# Fitting a minibinder to a bacterial aldolase

The binder covers a mostly helical surface of bacterial 2,4-dihydroxyhept-2-ene-1,7-dioic acid aldolase, where arginines, lysines and histidines lie beside an aromatic patch.

Target sequence: MTQETFTAAARAETPAAARYLGQLSKHFAHKIRVDYAADATPPEGLAHFPWGTCRMRAEGGALAVEATADTSDGLERIKHVVDDHLRRFAWREKLVLHWD

Starting binder, 73 residues: NLGFSREELEEIVERFLRGELDFMDSMKEMAGIVPSERFARVYDPLMDETALDYEDKKASERFLREFIRRASQ

Modelled complex:
């Protein structure tokens, strides 16, 4: 039993999922470690934030993300960062991640 | 007849180079000038083929100039 596993998942339908995955991955990689596999099936990125991790996948027609953190505050920080940057990259469409 | 001039777009590149705009602001400005269907037809393929690191200023300048070239044809 641990409190280290606060998780949330979200999904957004978009024809540009692979583009946003790449933009998010490359942007985050300036500050943190990101394992970006553009040639995976599906393409994916794993971002290692100070507070936890976020796995991102470009599944045909959708961007899927899964965040895991050691604390609930850490989880909310990751969700906020991902939401803000996705909104910036997806400025041409009304794209909303629906976090469970 | 494009409905815009290439000079309008090139002015945005000059502001980007002077540090007055970042890459995303530059593209937003161009989206306000280039009709939306033409903008998307050029922007989407170019973004997909370039895999742009928008914080790389030299790569961003090359992207902006190639966008202008394609949008002006």
């Amino acid at each position: 039993m641990t409190q280290e596993t606060f998780t949330a998942a979200a999904r957004a339908e978009t024809p540009a999922a692979a583009r946003y995955l790449g933009q998010l991955s490359k942007h985050f990689a300036h500050k943190i470690r990101v394992d970006y596999a553009a040639d995976a099936t599906p393409p994916e990125g794993l971002a290692h934030f100070p507070w936890g991790t976020c796995r991102m996948r470009a599944e045909g027609g959708a961007l899927a993300v899964e965040a895991t953190a050691d604390t609930s505050d850490g989880l909310e920080r990751i969700k906020h960062v991902v939401d803000d940057h996705l909104r910036r990259f997806a400025w041409r469409e009304k794209l909303v991640l629906h976090w469970d | 007849n494009l409905g815009f001039s290439r000079e309008e777009l090139e002015e945005i590149v000059e502001r980007f180079l002077r540090g007055e705009l970042d890459f995303m602001d530059s593209m937003k400005e161009m989206a306000g000038i280039v009709p939306s269907e033409r903008f998307a037809r050029v922007y989407d393929p170019l973004m997909d083929e370039t895999a742009l690191d928008y914080e790389d200023k030299k790569a961003s300048e090359r992207f902006l100039r190639e966008f202008i070239r394609r949008a002006s044809q």

Each step alters the template, meaning the best design so far. However believable they look, all structures and binding effects here are computed rather than measured.

## Helix 2 and its surroundings

Problem: The binder's Met24 rests on target Phe89, Ala51 makes a backbone hydrogen bond to target Lys26, and Leu64 has no lasting contact. What does M24W+A51G+L64M do?

Solution: The variant is predicted to bind far better and becomes the template. Trp24 spans target Arg88, Phe89 and Trp91, Gly51 keeps the backbone bond, and Met64 stays off the interface. Target Arg88 trades a salt bridge with binder Asp22 for a hydrogen bond with Tyr54. The broad indole plausibly suits the aromatic patch, but no substitution can be credited alone.

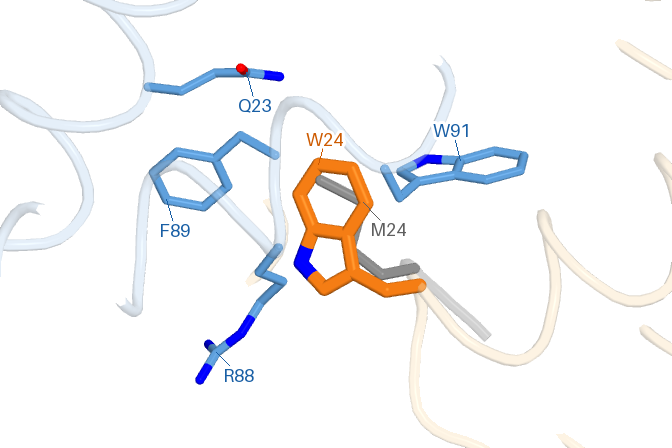
M24W, with the old side chain gray, the new one orange, and target Gln23, Arg88, Phe89 and Trp91 blue. These views use one predicted model apiece and draw its polar contacts as dashes; the description keeps to bonds found in a majority of the models.

Problem: Arg62, on binder helix 4, has no steady partner on the target. Does R62K matter?

Solution: The prediction is about level, so the template stays. Lys62 keeps the charge and is similarly uninvolved.

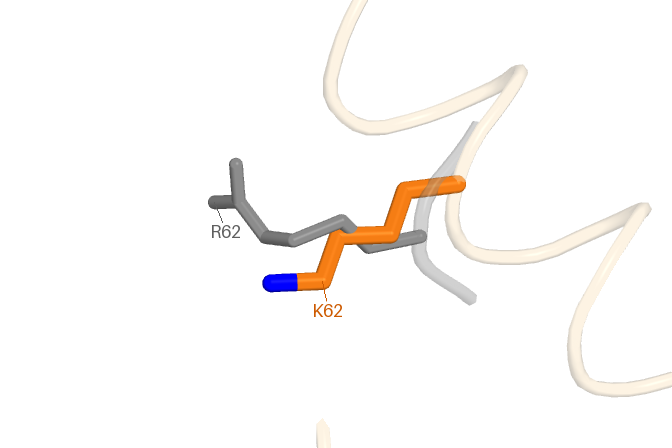
R62K, with no target residue close enough to draw.

Problem: Binder Trp24 covers the aromatic patch, Lys28 lies against target Trp91, and Asp44 forms salt bridges with target Arg19 and Arg92. How does W24M+K28W+D44Q fare?

Solution: It comes out far behind in the prediction and is dropped. The binder cannot be placed reliably. Lost packing, added bulk and a missing negative charge could each contribute.

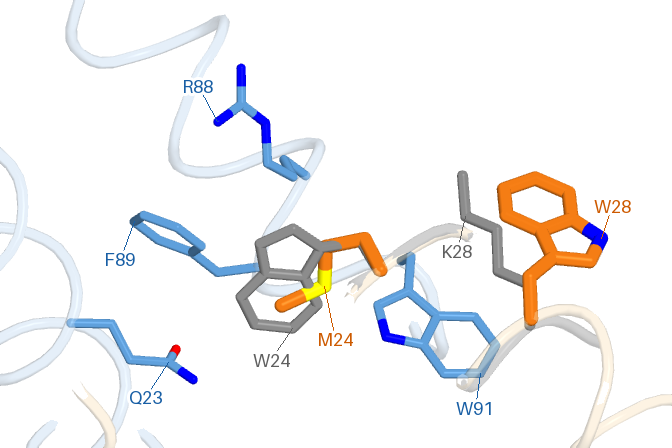
W24M+K28W laid onto the earlier pose, near target Arg88, Phe89 and Trp91.

## Helix 3 and the adjoining loop

Problem: Binder Asp48 pairs with target Arg19. In the loop, Gly51 has a backbone bond to target Lys26, while Glu55 hydrogen-bonds to target His27 and touches His30. What follows from D48Y+G51L+E55Q?

Solution: The set is computed to be strongly unfavorable and is discarded. No dependable pose emerges. Removing two acids opposite a basic surface may hurt, as may the larger side chains.

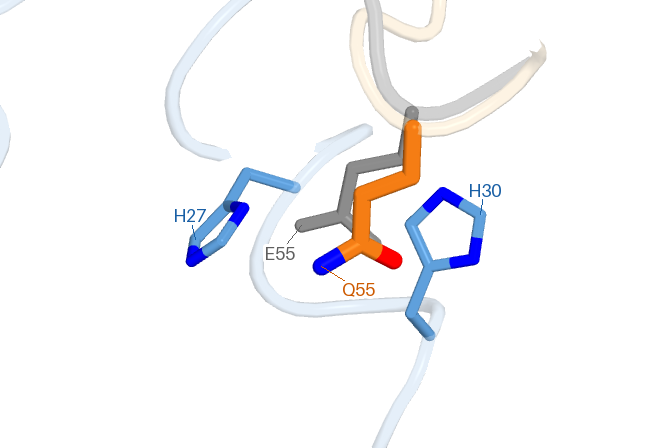
E55Q laid onto the earlier pose, beside target His27 and His30.

Problem: The loop's Tyr54 lies against target His27 and Phe89 and hydrogen-bonds to His27 and Arg88. What about Y54R?

Solution: Predicted binding is far worse, so tyrosine stays. The model finds no convincing arrangement, probably because arginine gives up the ring and brings positive charge near target Arg88.

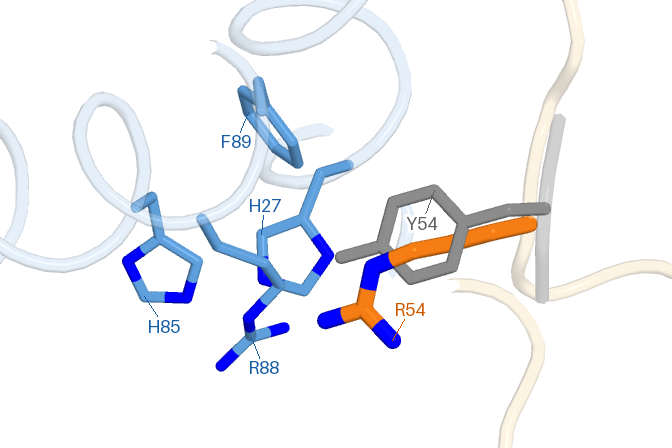
Y54R laid onto the earlier pose, among target His27, His85, Arg88 and Phe89.

Problem: Asp48, on binder helix 3, forms a salt bridge with target Arg19. What happens when D48E lengthens it?

Solution: The effect is computed to be roughly neutral, and the template stands. Glu48 loses that bridge and makes a backbone bond to target Lys26. Among other shifts, binder Met47 moves from target Arg19 to Phe89, and Glu55 pairs with target Lys31. Gains and losses seem to cancel.

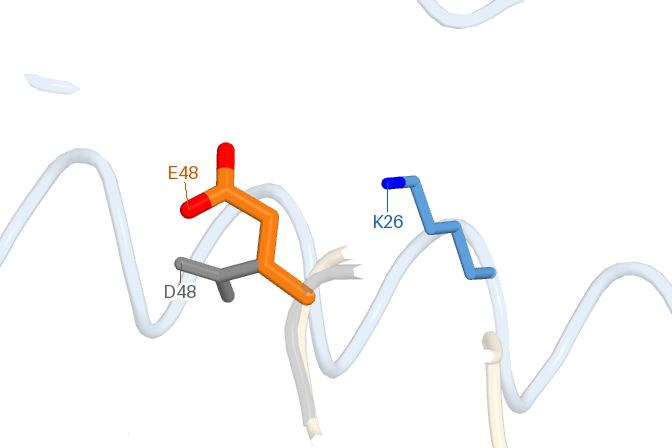
D48E near target Lys26, with the old binder laid onto the new pose.

## Around the histidines, and helix 1

Problem: The loop's Asp53 hydrogen-bonds to target His30. How does the nonpolar substitution D53I compare?

Solution: It comes out ahead in the prediction and is carried forward. Ile53 leans on His30, while binder Tyr43, Met47 and Asp48 gain packing against target Trp91, Phe89 and Arg19, respectively. This may outweigh the contacts lost at target Arg19 and Lys26.

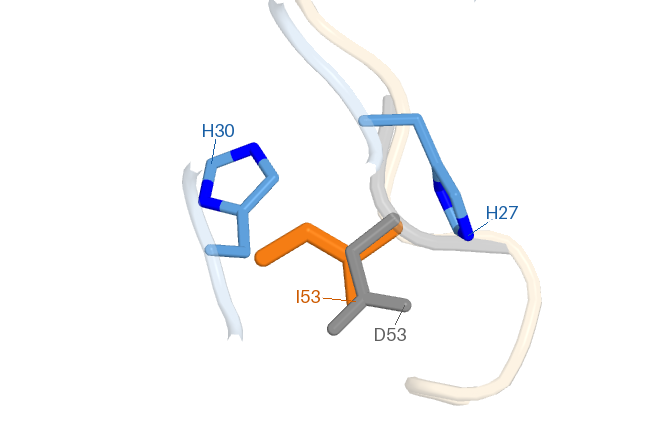
D53I beside target His27 and His30, with the old binder laid onto the new pose.

Problem: Binder Gly51 now has a backbone bond to target His30, Ile53 touches the same histidine, and Glu55 pairs with target Lys31. What does G51S+I53D+E55Y bring?

Solution: This variant is predicted to bind worse and is set aside. Ser51 bonds to target Lys26 and Asp53 to His30, while Tyr55 lies against His27 and His30. The Lys31 bridge disappears, along with some contacts at the aromatic patch. Blame cannot be assigned from this step alone.

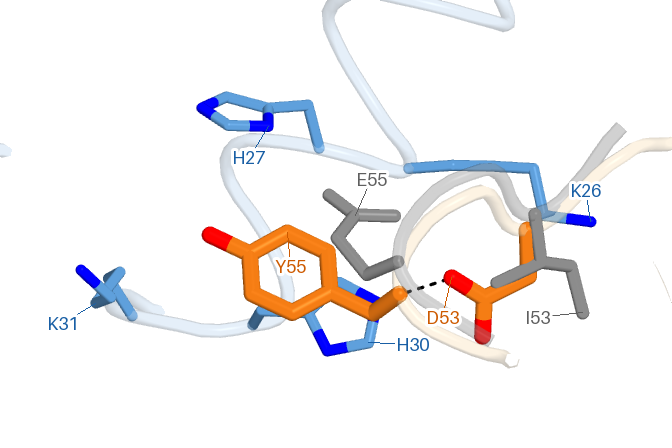
I53D+E55Y near target Lys26, His27, His30 and Lys31, with the old binder laid onto the new pose.

Problem: What does E55Y do by itself, replacing the binder acid that pairs with target Lys31?

Solution: It falls far behind in the prediction, so Glu55 remains. Tyr55 touches target His27, and binder Tyr43 loses its packing on target Trp91. A ring apparently cannot replace the charge pair, a loss the other substitutions may have softened in the previous step.

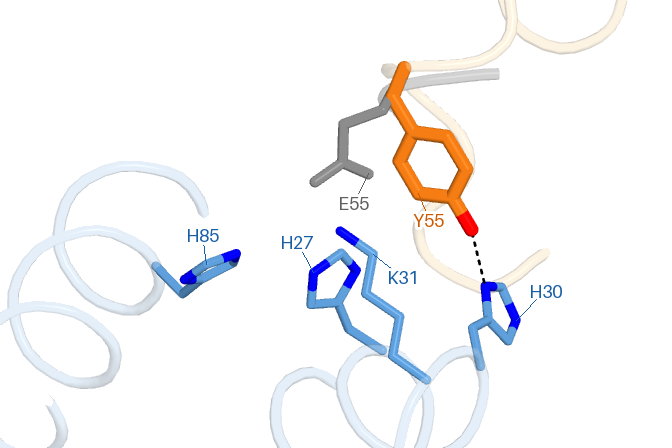
E55Y among target His27, His30, Lys31 and His85.

Problem: Glu11, on binder helix 1, makes no consistent target contact. What does reversing its charge with E11R do?

Solution: Predicted binding is essentially unchanged, and the template is retained. Arg11 also lacks a partner, so charge here seems to matter little.

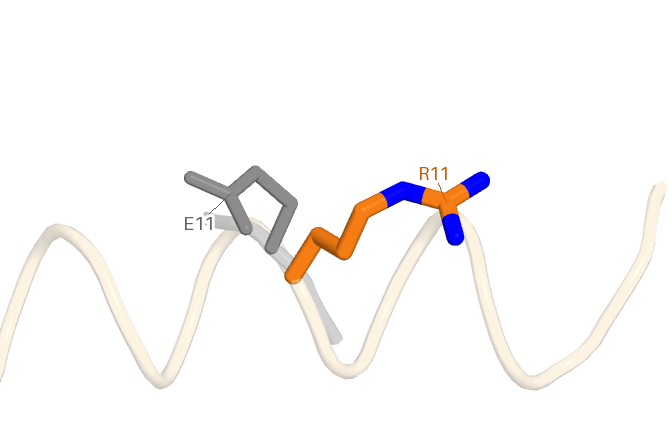
E11R, with no target residue near enough to show.

Problem: Binder Gly51 meets target His30 through a backbone hydrogen bond. How does G51A, a return to the starting residue, fare?

Solution: The substitution is computed to be favorable and joins the template. Ala51 makes the same bond, so contacts do not explain the gain. Alanine may make the loop less floppy.

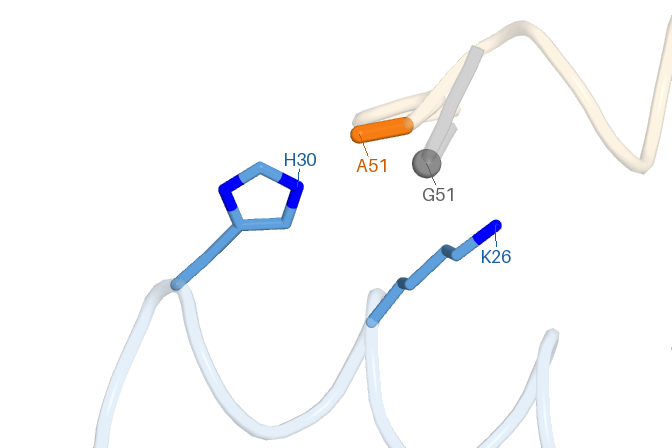
G51A beside target Lys26 and His30.

Problem: Binder Ile53 rests against target His30. With Ala51 in place, what does I53D do?

Solution: It is predicted to bind better, giving a new template. Asp53 still touches His30 and adds a salt bridge to target Lys31, while binder Tyr54 gains packing on target His85. Isoleucine was preferred alongside Gly51, when aspartate lacked this bridge, so the choice probably depends on how the loop is held.

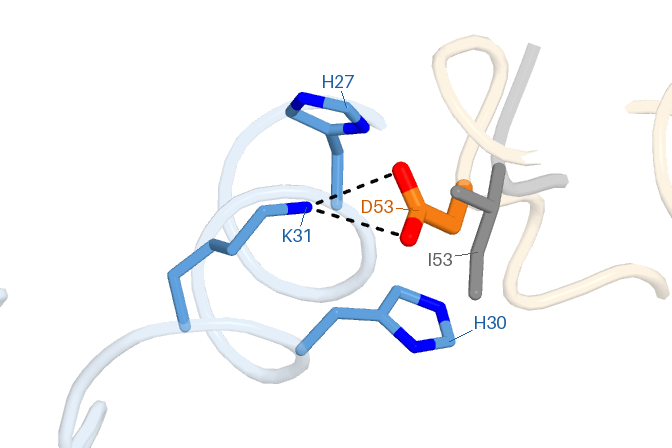
I53D near target His27, His30 and Lys31.

Problem: Binder Asp53 now engages target His30 and Lys31. What is the effect of D53P?

Solution: Proline is computed to be unfavorable and is not kept. It makes no steady target contact, and although binder Leu52 settles against target His27 and His30, Ala51 loses its backbone bond and Met47 leaves target Phe89. Proline likely reshapes the loop besides removing the charge.

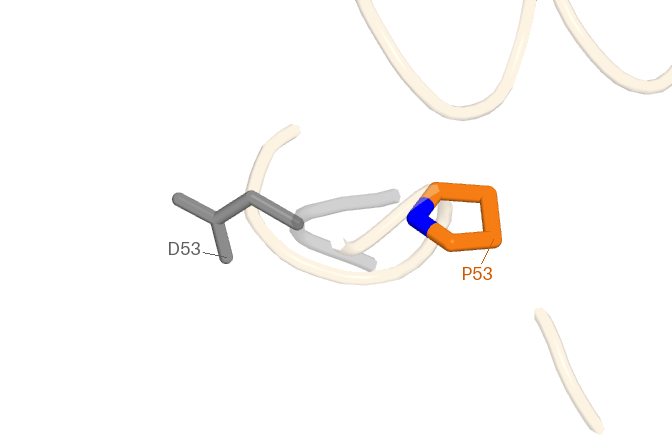
D53P, with the old binder laid onto the new pose and no target residue close enough to draw.

## Where the loop meets helix 3

Problem: Binder Ala51 touches target Lys26 and has a backbone bond to His30. Where does A51T land?

Solution: It comes out behind in the prediction, leaving alanine in place. Thr51 keeps both contacts. Elsewhere, binder Tyr54 gains a hydrogen bond to target Arg88, and Asp48 loses one to target Gln23. These shifts give no clear explanation, though a branched side chain may strain the loop.

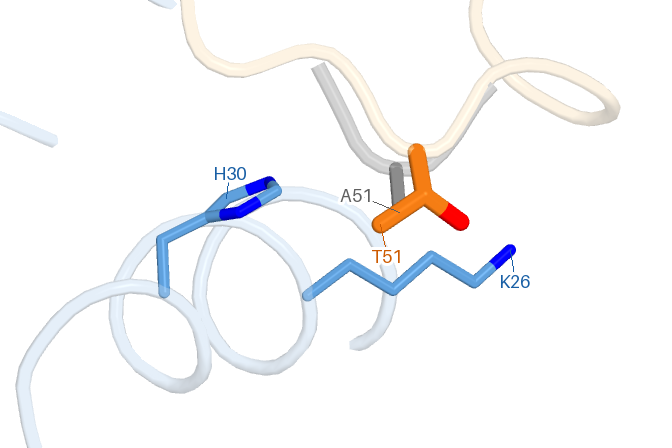
A51T beside target Lys26 and His30.

Problem: Binder Leu52 meets target His27 through a backbone hydrogen bond. What does L52G change?

Solution: The variant is predicted to bind worse, and leucine stays. Gly52 makes backbone bonds to both His27 and His30, yet binder Tyr54 loses its packing on His27 and its contacts with target His85. Leucine may steady the loop that positions the tyrosine.

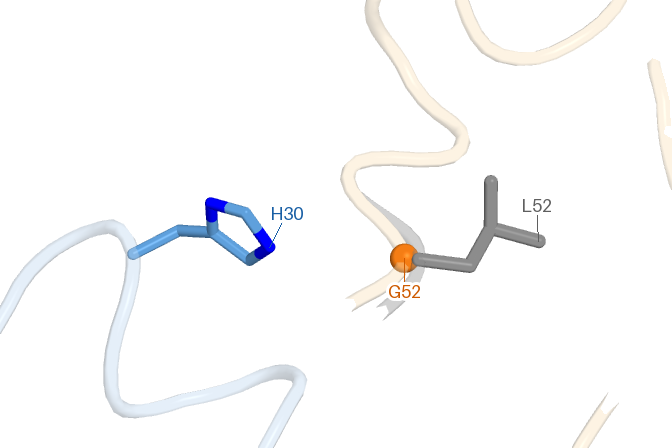
L52G next to target His30.

Problem: Met47, on binder helix 3, nestles against target Gln23 and Phe89. How does the similarly sized M47Q do?

Solution: It is computed to be highly unfavorable and is rejected. Gln47 only grazes target Arg19, Gln23 and Phe89, and binder Asp48 and Leu52 lose hydrogen bonds. A polar amide presumably fits poorly where methionine meets an aromatic ring.

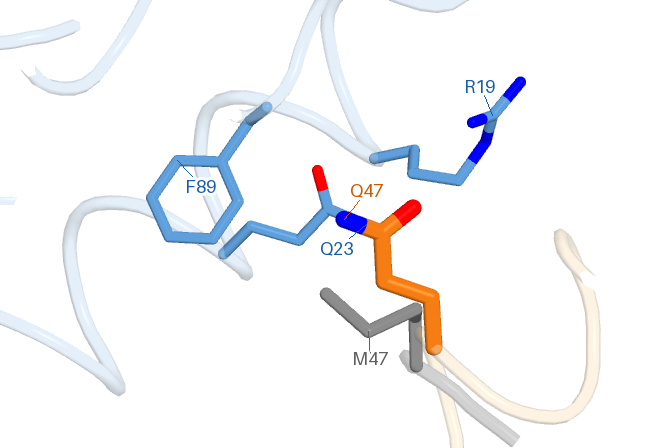
M47Q among target Arg19, Gln23 and Phe89.

## The whole interface

The best design is the template produced by I53D. It has a confidently modelled interface and is predicted to bind far better than the start. Positions 51 and 53 have reverted, leaving only M24W+L64M. Trp24 is the likelier contributor because it touches the target, but the two are never tested singly.

Final sequence: NLGFSREELEEIVERFLRGELDFWDSMKEMAGIVPSERFARVYDPLMDETALDYEDKKASERFMREFIRRASQ

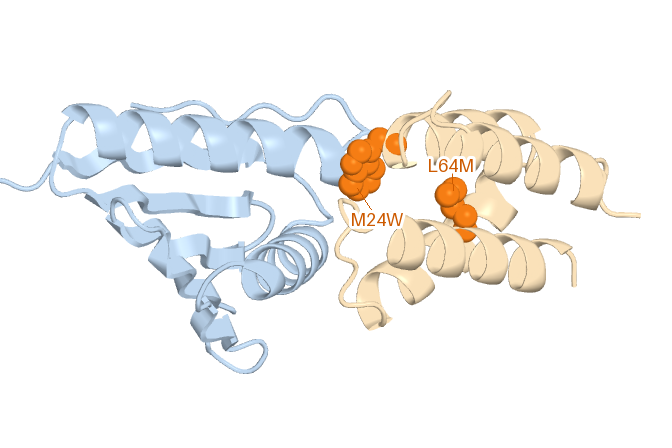
The final complex, with the target pale blue, the binder pale orange and side chains that differ from the start as orange spheres.

The predictions favor nonpolar and aromatic cover for target Phe89 and Trp91, supplied by binder Trp24, Met47 and Tyr54 together with Ala31, Phe39, Tyr43 and the stem of Lys28. They also favor acids facing the target's positive charges: binder Asp44 opposite Arg19 and Arg92, Asp53 and Glu55 opposite Lys31, and either aspartate or glutamate at position 48. In the binder's loop, Ala51 and Leu52 are preferred for following the target's histidines.

The substitutions to avoid are arginine at 54, glutamine at 47 and tyrosine at 55, followed by threonine at 51, glycine at 52 and proline at 53. Since the preference at 53 shifts with the residue at 51, the loop is best judged as a unit.